A helical surface that mixes charged and greasy side chains poses a double problem for a binder, which must cover the nonpolar atoms without depriving the nearby charges of water or a partner. The site studied here, on an ABM domain-containing protein from Verrucomicrobiota, was of this kind, and the binder was a nanobody. All structures and binding outcomes were predicted by computation, and none was measured.

Target sequence: MTTAKPVIVHAGLRVKDGAADEFIKLASSVVEETRKEPGCVRYQLLQDVFDRQTFYFFEEYADENAYQEHRTKPYMTAFRPERERLLDKYLGVRIMSERFIS

Starting nanobody: QVQLQESGGGLVQAGGSLRLSCAASGQTSNILRMGWFRQAPGKEREFVALILWLLGVPYYADSVQGRFTISRDNAETTVYLQMNSLKPEDTAVYYCAAREIYGRGKPDEFDYWGQGTQVTVSS

The two are predicted to dock like this:
């Protein structure tokens, strides 16, 4: 039995002034649906304690296929234009794999 | 608190159509999803359809896919279920349900429920 290689994603963005509450509601719907995906290990919406317009998604998927399936979900397709509408700027996306040495 | 009121149930012949409505009132600004469940006598309540409120994404049970359409009117905080090509097995009490952002249940649970509306499909 081969060990799965989890895919870890950190994505940051800053929303427009006054858009934080609306963004939280939209993103919360995505969080709830994503957490139901069999291949989703973790999916968190995080908000900066001091800069309330700054948000991060911390995501983990069981493997590459699970990550790609997530990206094609209807709620992700619907979310992207709403995210763009509320977006001030992207803060970067990192797609990573854990380096395990045993 | 959110209150849900269903309407539009009734008696219809197989092959016919009905449109259910569910109006939400009260503190509705934090609703994340609304949907429909049904329960036939002697059976467990089963999922029919839901819509992600802000994103507009619908989901359907396999048994109604292609026959039922869920839609929303954000201005009225109302969800609709258009039921076409009805079959006798669609006979049930239909319940509207809503989940809010700060609900405490499991991800698939709903926080508010209507009283139900009877749909009866005869041959």
């Amino acid at each position: 039995m081969t060990t799965a290689k989890p895919v870890i994603v950190h994505a940051g963005l800053r929303v427009k002034d006054g858009a934080a509450d609306e963004f939280i509601k939209l993103a919360s719907s995505v969080v709830e649906e994503t957490r139901k995906e069999p291949g989703c290990v973790r999916y968190q919406l995080l908000q900066d304690v001091f800069d309330r317009q700054t948000f991060y998604f911390f995501e983990e998927y069981a493997d590459e296929n699970a990550y790609q399936e997530h990206r094609t979900k209807p709620y992700m397709t619907a979310f992207r234009p709403e995210r763009e509408r509320l977006l001030d700027k992207y803060l970067g996306v990192r797609i990573m794999s854990e380096r395990f040495i045993s | 608190q959110v209150q849900l009121q269903e309407s539009g149930g009734g008696l219809v012949q197989a092959g016919g159509s009905l449109r259910l409505s569910c109006a939400a009132s009260g503190q509705t600004s934090n609703i994340l999803r609304m949907g429909w469940f049904r329960q036939a006598p002697g059976k467990e309540r089963e999922f029919v359809a839901l819509i992600l409120w802000l994103l507009g994404v619908p989901y359907y049970a396999d048994s109604v896919q292609g026959r039922f359409t869920i839609s929303r009117d954000n201005a009225e905080t109302t969800v609709y279920l258009q039921m076409n090509s009805l079959k006798p097995e669609d006979t049930a009490v239909y319940y509207c349900a809503a989940r809010e952002i700060y609900g405490r249940g499991k991800p698939d649970e709903f926080d508010y429920w209507g009283q139900g509306t009877q749909v009866t499909v005869s041959s």

Residues were numbered sequentially along each chain, without an antibody numbering scheme. In the starting model, the nanobody's CDR1 loop lay along the target's Lys25, Ser28, Glu32 and Glu33, CDR2 reached across to Leu26, Pro74, Tyr75, Ala78 and Phe79, and CDR3 approached Lys25, Ser28, Glu32 and Lys36. Each mutant was made from the current lead, initially this design, and compared with it.

The first mutant was N30D/G103A/D111Q. Asn30 in CDR1 only grazed the target's Lys25, and the CDR3 residues Gly103 and Asp111 had no steady contact. Predicted binding showed essentially no shift, and the lead was retained. Asp30 formed a salt bridge with Lys25, but exposed ion pairs often do little more than repay the cost of shedding water.

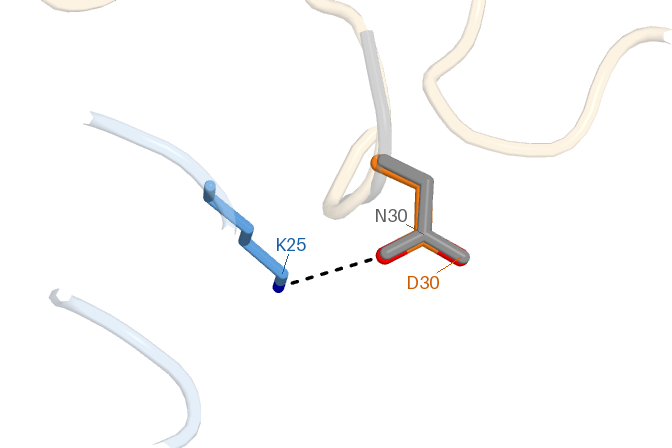
N30D beside the target's Lys25, with the old side chain gray, the new one orange and the target blue. Here and below, any dashes link polar atoms that lie close in one sampled model; the description keeps to bonds found in a majority of the models.

N30D/R33K/L54F combined the same aspartate with replacements at Arg33, which bridged the target's Glu32 and Glu33 close to the like-charged Lys36, and Leu54, which rested on its Lys25 and Leu26. This mutant was expected to bind more avidly and became the current lead. Asp30 again paired with Lys25, Lys33 lacked the arginine's bridges, and the binder's Leu55 gained contact with the target's Ser29. Phe54 kept the leucine's partners and perhaps covered them better with its broad ring, although its contribution was not isolated.

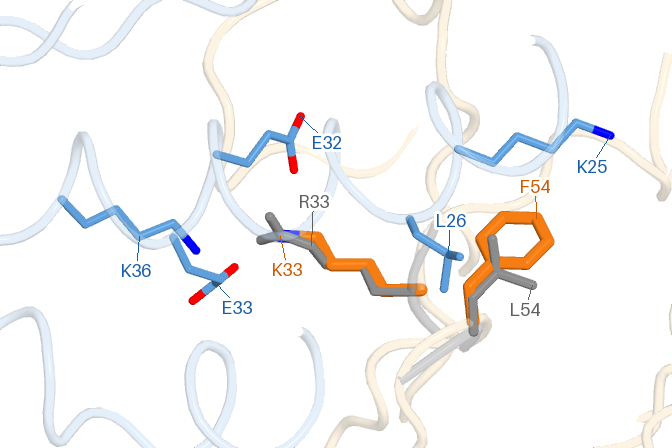
R33K and L54F with the target's Lys25, Leu26, Glu32, Glu33 and Lys36.

K33Y/F54P/R99K altered Lys33, near the target's Lys36, Phe54, on its Lys25 and Leu26, and Arg99, which packed and paired with its Glu32. Predicted binding declined. Tyr33 hydrogen-bonded to Glu33 and Lys36, but Pro54 lay against the target's Ser29 instead of its former partners, and Lys99 lost steady contact. The new hydrogen bonds apparently could not offset these losses.

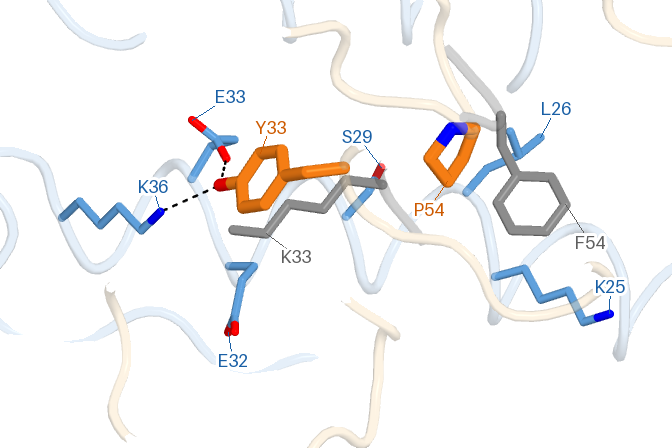
K33Y and F54P with the target's Lys25, Leu26, Ser29, Glu32, Glu33 and Lys36.

In L32G/Y59D/R99K, the residues replaced were Leu32, resting on the target's Ser28, Tyr59, hydrogen-bonded to its Glu33, and again Arg99. The predicted direction was downward. Lys99 preserved the bridge to Glu32 this time, whereas Gly32 merely brushed the target and Asp59 had no steady partner. Lost packing and a carboxylate introduced near Glu33 were both plausible causes.

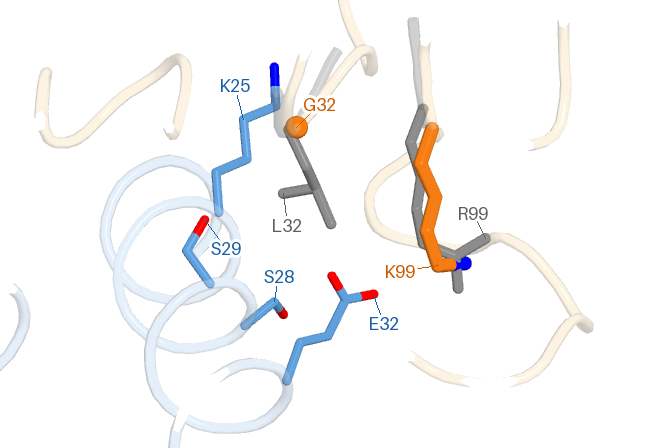
L32G and R99K with the target's Lys25, Ser28, Ser29 and Glu32.

S29D/K33R/F54I changed the binder's Ser29, whose backbone hydrogen-bonded to the target's Lys25, along with Lys33 near Lys36 and Phe54 on Lys25 and Leu26. The mutant was expected to bind far less avidly. It could not be placed reliably on the target, so no contacts were available to explain the loss.

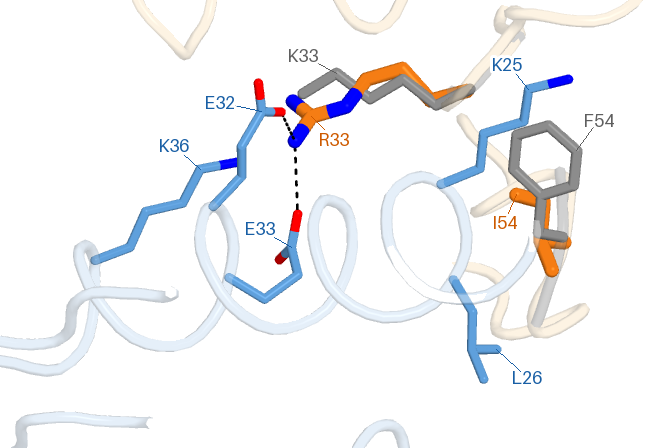
K33R and F54I with the target's Lys25, Leu26, Glu32, Glu33 and Lys36.

W53M/D111Q replaced Trp53 in CDR2 and Asp111 in CDR3, neither in steady contact with the target. Predicted binding improved, and this mutant became the current lead. The new side chains also stayed clear, yet the binder's Leu32 now packed on the target's Glu32, Lys33 bridged to Glu33, and Val57 gained packing on Tyr75. The effect was presumably indirect, perhaps through the seating of the loops.

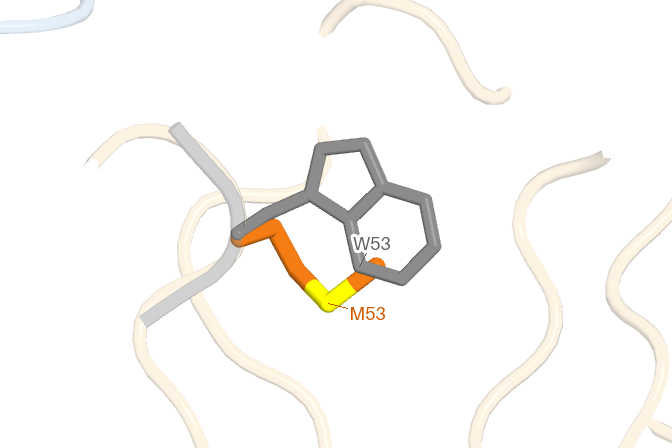
W53M, with no target residue close enough to be drawn.

L32N/Y59L addressed Leu32, then against the target's Ser28, Ser29 and Glu32, and Tyr59, which both packed on and hydrogen-bonded to its Glu33. The calculation indicated no net change in binding, and the lead stood. Asn32 hydrogen-bonded to Glu32 and Leu59 still packed on Glu33, while the backbone bond from the binder's Ser29 disappeared. Polar and nonpolar contacts seemed to have been traded about evenly.

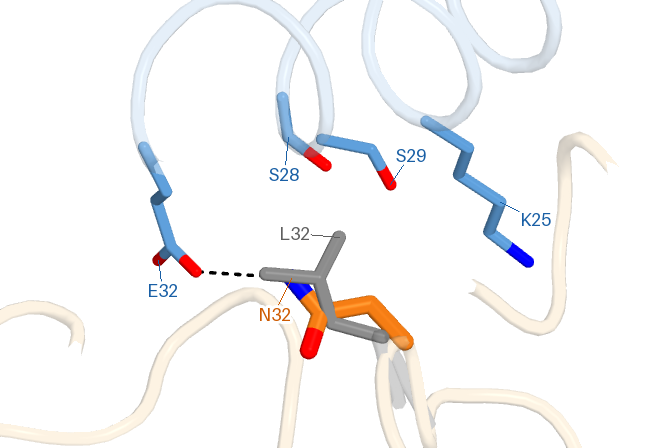
L32N with the target's Lys25, Ser28, Ser29 and Glu32.

G103A/K106R/E109D involved CDR3 residues without steady target contacts. This binder was expected to bind about as avidly as the current lead and was not carried forward. The conservative replacements preserved charge and made no new contacts, which probably explained the indifference.

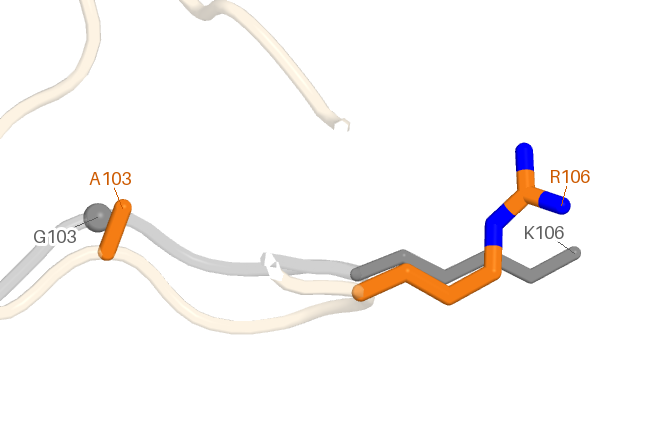
G103A and K106R, with no target residue close enough to be drawn.

S29W/Y59D returned to the binder's Ser29, backbone-bonded to the target's Lys25, and Tyr59, on its Glu33. Predicted binding weakened. Trp29 kept the backbone bond, but Asp59 again found no partner. Since Y59D had now appeared in two weaker mutants, an acid seemed poorly suited to the neighborhood of Glu33.

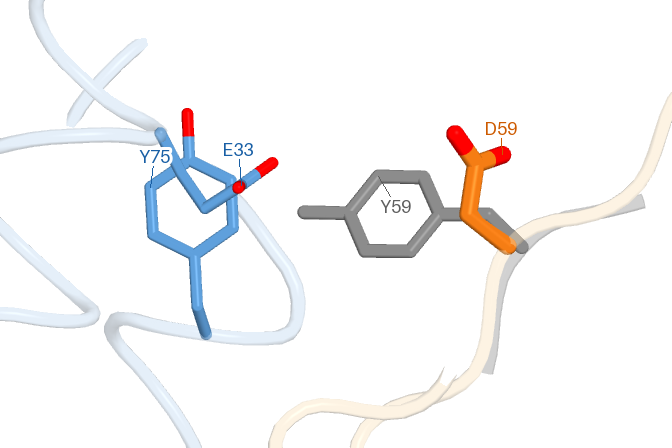
Y59D with the target's Glu33 and Tyr75.

L55V/R99N replaced Leu55, nestled among the target's Leu26, Ser29, Ala78 and Phe79, and Arg99, the partner of its Glu32. The predicted effect on binding was steeply downward, and no trustworthy complex emerged. Valine may have been too short for the hydrophobic patch, while asparagine could not supply a salt bridge, and either defect might have sufficed.

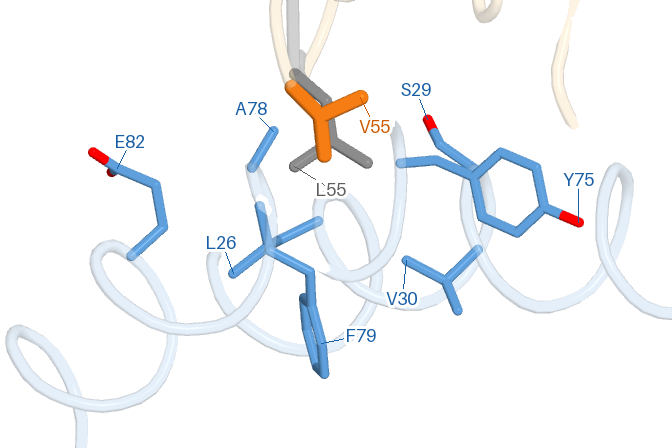
L55V with the target's Leu26, Ser29, Ala78, Phe79 and neighboring residues.

Y102G/R104G/P107L was confined to CDR3, where Tyr102 skimmed the target's Ile24, Arg104 had no steady contact, and Pro107 scarcely reached Glu32. The mutant was expected to bind more avidly and became the current lead. Neither glycine made steady contact, but Leu107 packed on the target's Glu32, Arg35 and Lys36, whose side chains have nonpolar stems. This packing, possibly helped by a more flexible loop, appeared to outweigh the loss of bridges from the binder's Lys33 to Glu32 and Asp108 to Lys36.

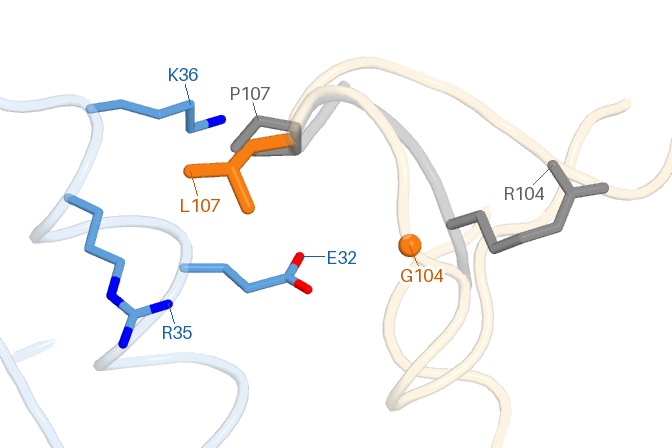
P107L and R104G with the target's Glu32, Arg35 and Lys36.

S29P/F54K/Y59W changed the binder's Ser29, bonded to the target's Lys25, Phe54, on its Lys25 and Leu26, and Tyr59, bonded to its Glu33. Predicted binding fell sharply. Pro29, which has no amide hydrogen, lost the backbone bond, and Lys54 kept its packing but brought a positive charge against Lys25. Trp59 lay on Glu33 and Tyr75, while the binder's Val57 lost contact with Tyr75. Any of these might have contributed.

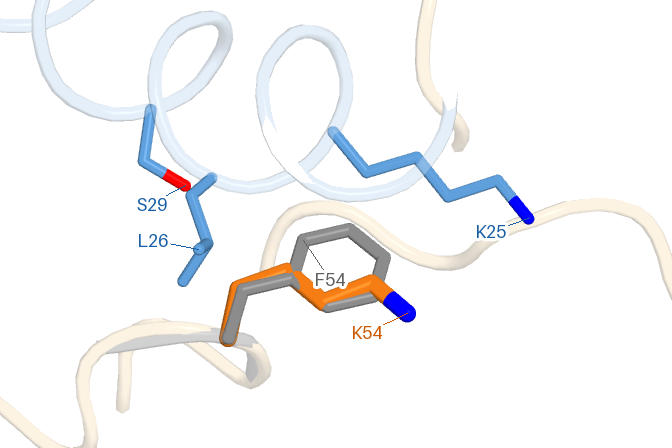
F54K with the target's Lys25, Leu26 and Ser29.

Y59F/I101L removed the hydroxyl from Tyr59, the hydrogen-bond partner of the target's Glu33, and reshaped Ile101, which rested on its Lys25 and Ser28. Modelled binding was essentially level, and the lead stayed. Phe59 packed on Glu33 and Tyr75, while Leu101 touched the target only lightly. As with Leu59, the hydrogen bond seemed dispensable when packing remained.

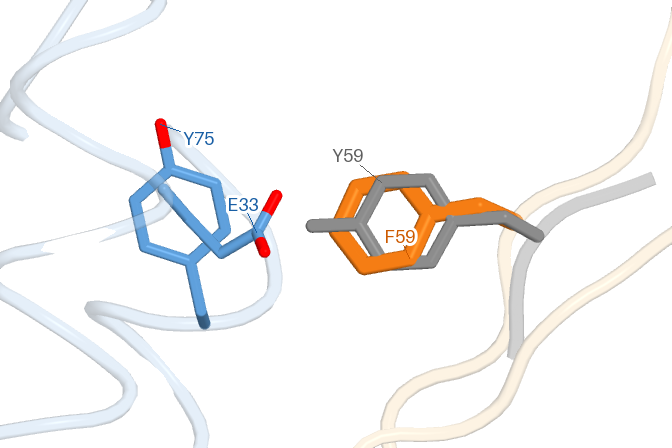
Y59F with the target's Glu33 and Tyr75.

L55E/V57T altered Leu55, in the patch around the target's Leu26 and Phe79, and Val57, on its Pro74 and Tyr75. The binder was expected to bind much less avidly, and its position on the target became uncertain. Burying a carboxylate among hydrophobic residues was the likelier penalty, though the threonine's hydroxyl may have added to it.

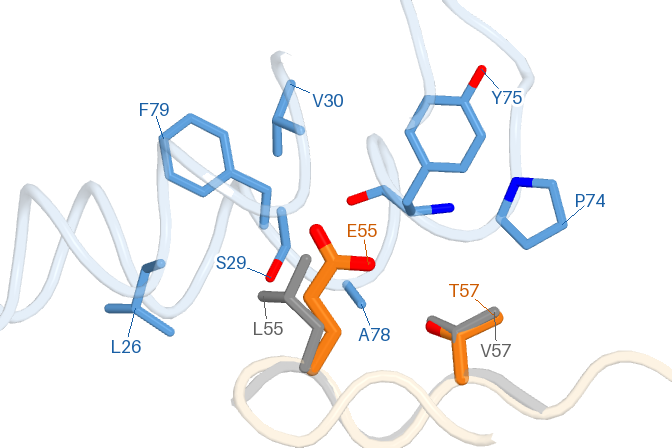
L55E and V57T laid onto the earlier design's pose, with the target's Leu26, Pro74, Tyr75, Ala78 and Phe79.

L55G/L107V shortened Leu55 in that same patch and Leu107 on the target's Glu32, Arg35 and Lys36. Predicted binding collapsed, again without a reliable arrangement of the chains. Glycine would leave the patch uncovered, consistent with the other replacements of Leu55, although each had come with a second change.

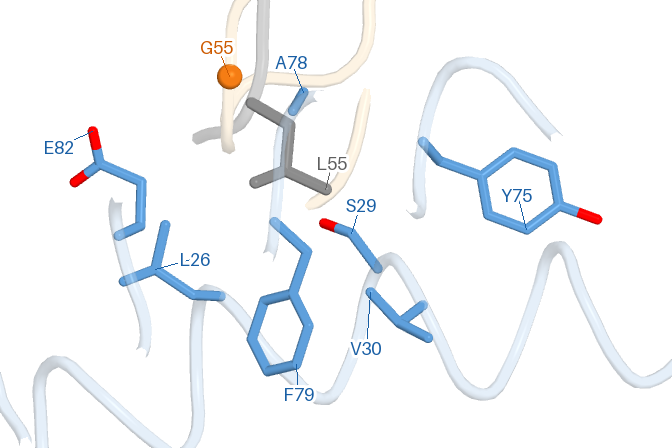
L55G laid onto the earlier design's pose, with the target's Leu26, Ser29, Ala78, Phe79 and neighboring residues.

S29N/D30W/F54I replaced the binder's Ser29, Asp30 and Phe54, which met the target's Lys25 through a backbone bond, a salt bridge and packing, respectively. The computed change in binding was downward. Asn29 and Ile54 kept the old contacts, but Trp30 exchanged the bridge for packing on the target's Asp21 and Lys25, and the binder's Ile101 left Lys25. Poorer engagement of this lysine was a possible cause.

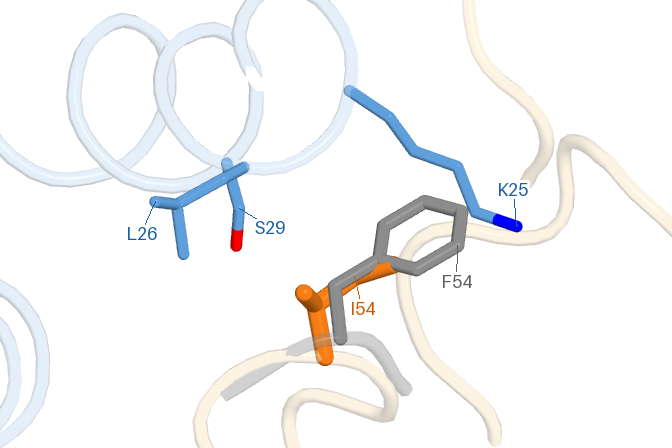
F54I with the target's Lys25, Leu26 and Ser29.

S29D/K33R/L107P changed the binder's Ser29, bonded to the target's Lys25, Lys33, bridged to its Glu33, and Leu107, on its Glu32, Arg35 and Lys36. The mutant was expected to bind far less avidly. Asp29 kept the backbone bond and Arg33 bridged both glutamates, but Pro107 packed only on Lys36. An extra ion pair apparently did not compensate for the leucine, though Asp29 may also have carried a cost.

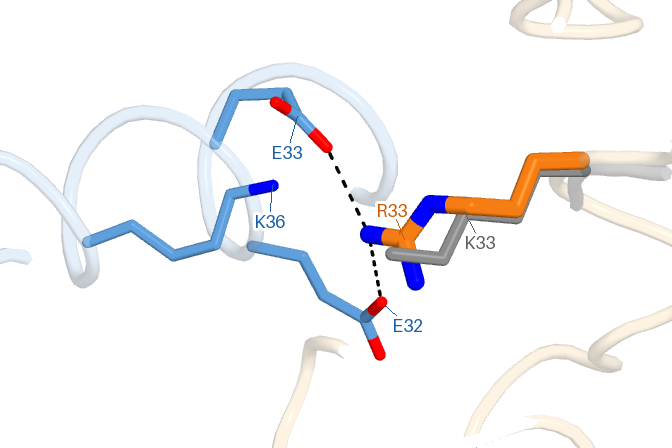
K33R with the target's Glu32, Glu33 and Lys36.

S29D/M53W/F54L paired the same replacement of Ser29 with reversions of Met53, which had no steady contact, and Phe54, on the target's Lys25 and Leu26. Predicted binding declined. The new residues matched their predecessors' contacts, and only the packing of the binder's Leu55 on the target's Ser29 was lost, so the contacts explained little.

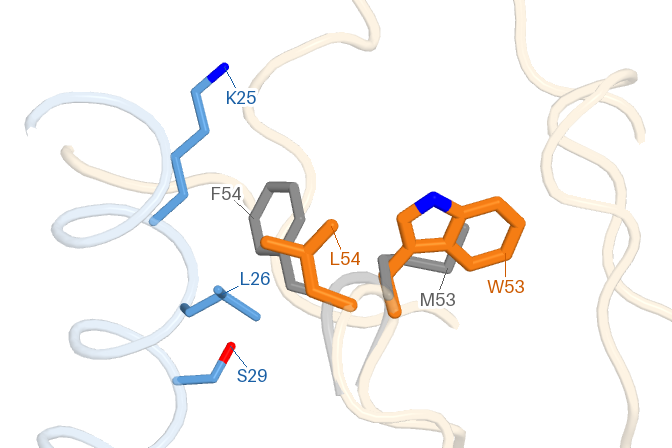
F54L and M53W with the target's Lys25, Leu26 and Ser29.

The best design overall therefore carried N30D/R33K/W53M/L54F/Y102G/R104G/P107L/D111Q. It had a confidently modelled interface and was predicted to bind far better than the starting nanobody.

Final nanobody: QVQLQESGGGLVQAGGSLRLSCAASGQTSDILKMGWFRQAPGKEREFVALILMFLGVPYYADSVQGRFTISRDNAETTVYLQMNSLKPEDTAVYYCAAREIGGGGKLDEFQYWGQGTQVTVSS

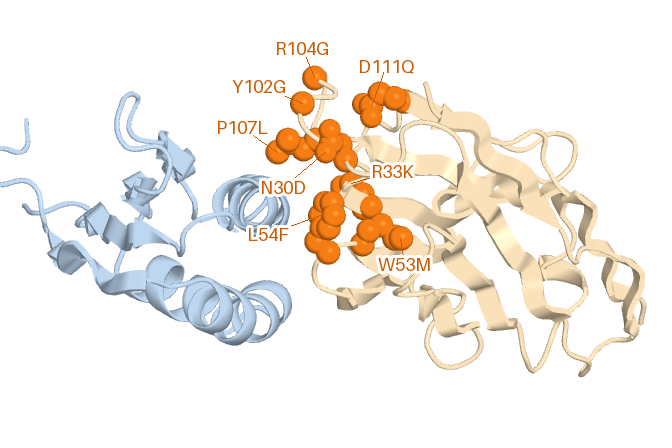
The final complex, with the target pale blue, the binder pale orange and the side chains that differ from the start as orange spheres.

Although no replacement was tested alone, the predictions favored a hydrophobic CDR2, with Leu55 on the target's Leu26, Ala78 and Phe79, Phe54 over its Lys25 and Leu26, and Val57 on its Pro74 and Tyr75. They also favored Leu107 across the target's Glu32, Arg35 and Lys36, and Met53 with Gln111 outside the contact surface. Around this packing, the preferred binder offered Asp30 and the backbone of its Ser29 to Lys25, Lys33 to Glu33, and Arg99 to Glu32. Binder position 59 accepted tyrosine, phenylalanine or leucine, and position 32 leucine or asparagine. The predictions argued against shortening or charging Leu55, placing an acid at 59, replacing the binder's Ser29 or Phe54, and giving up packing for additional polar contacts.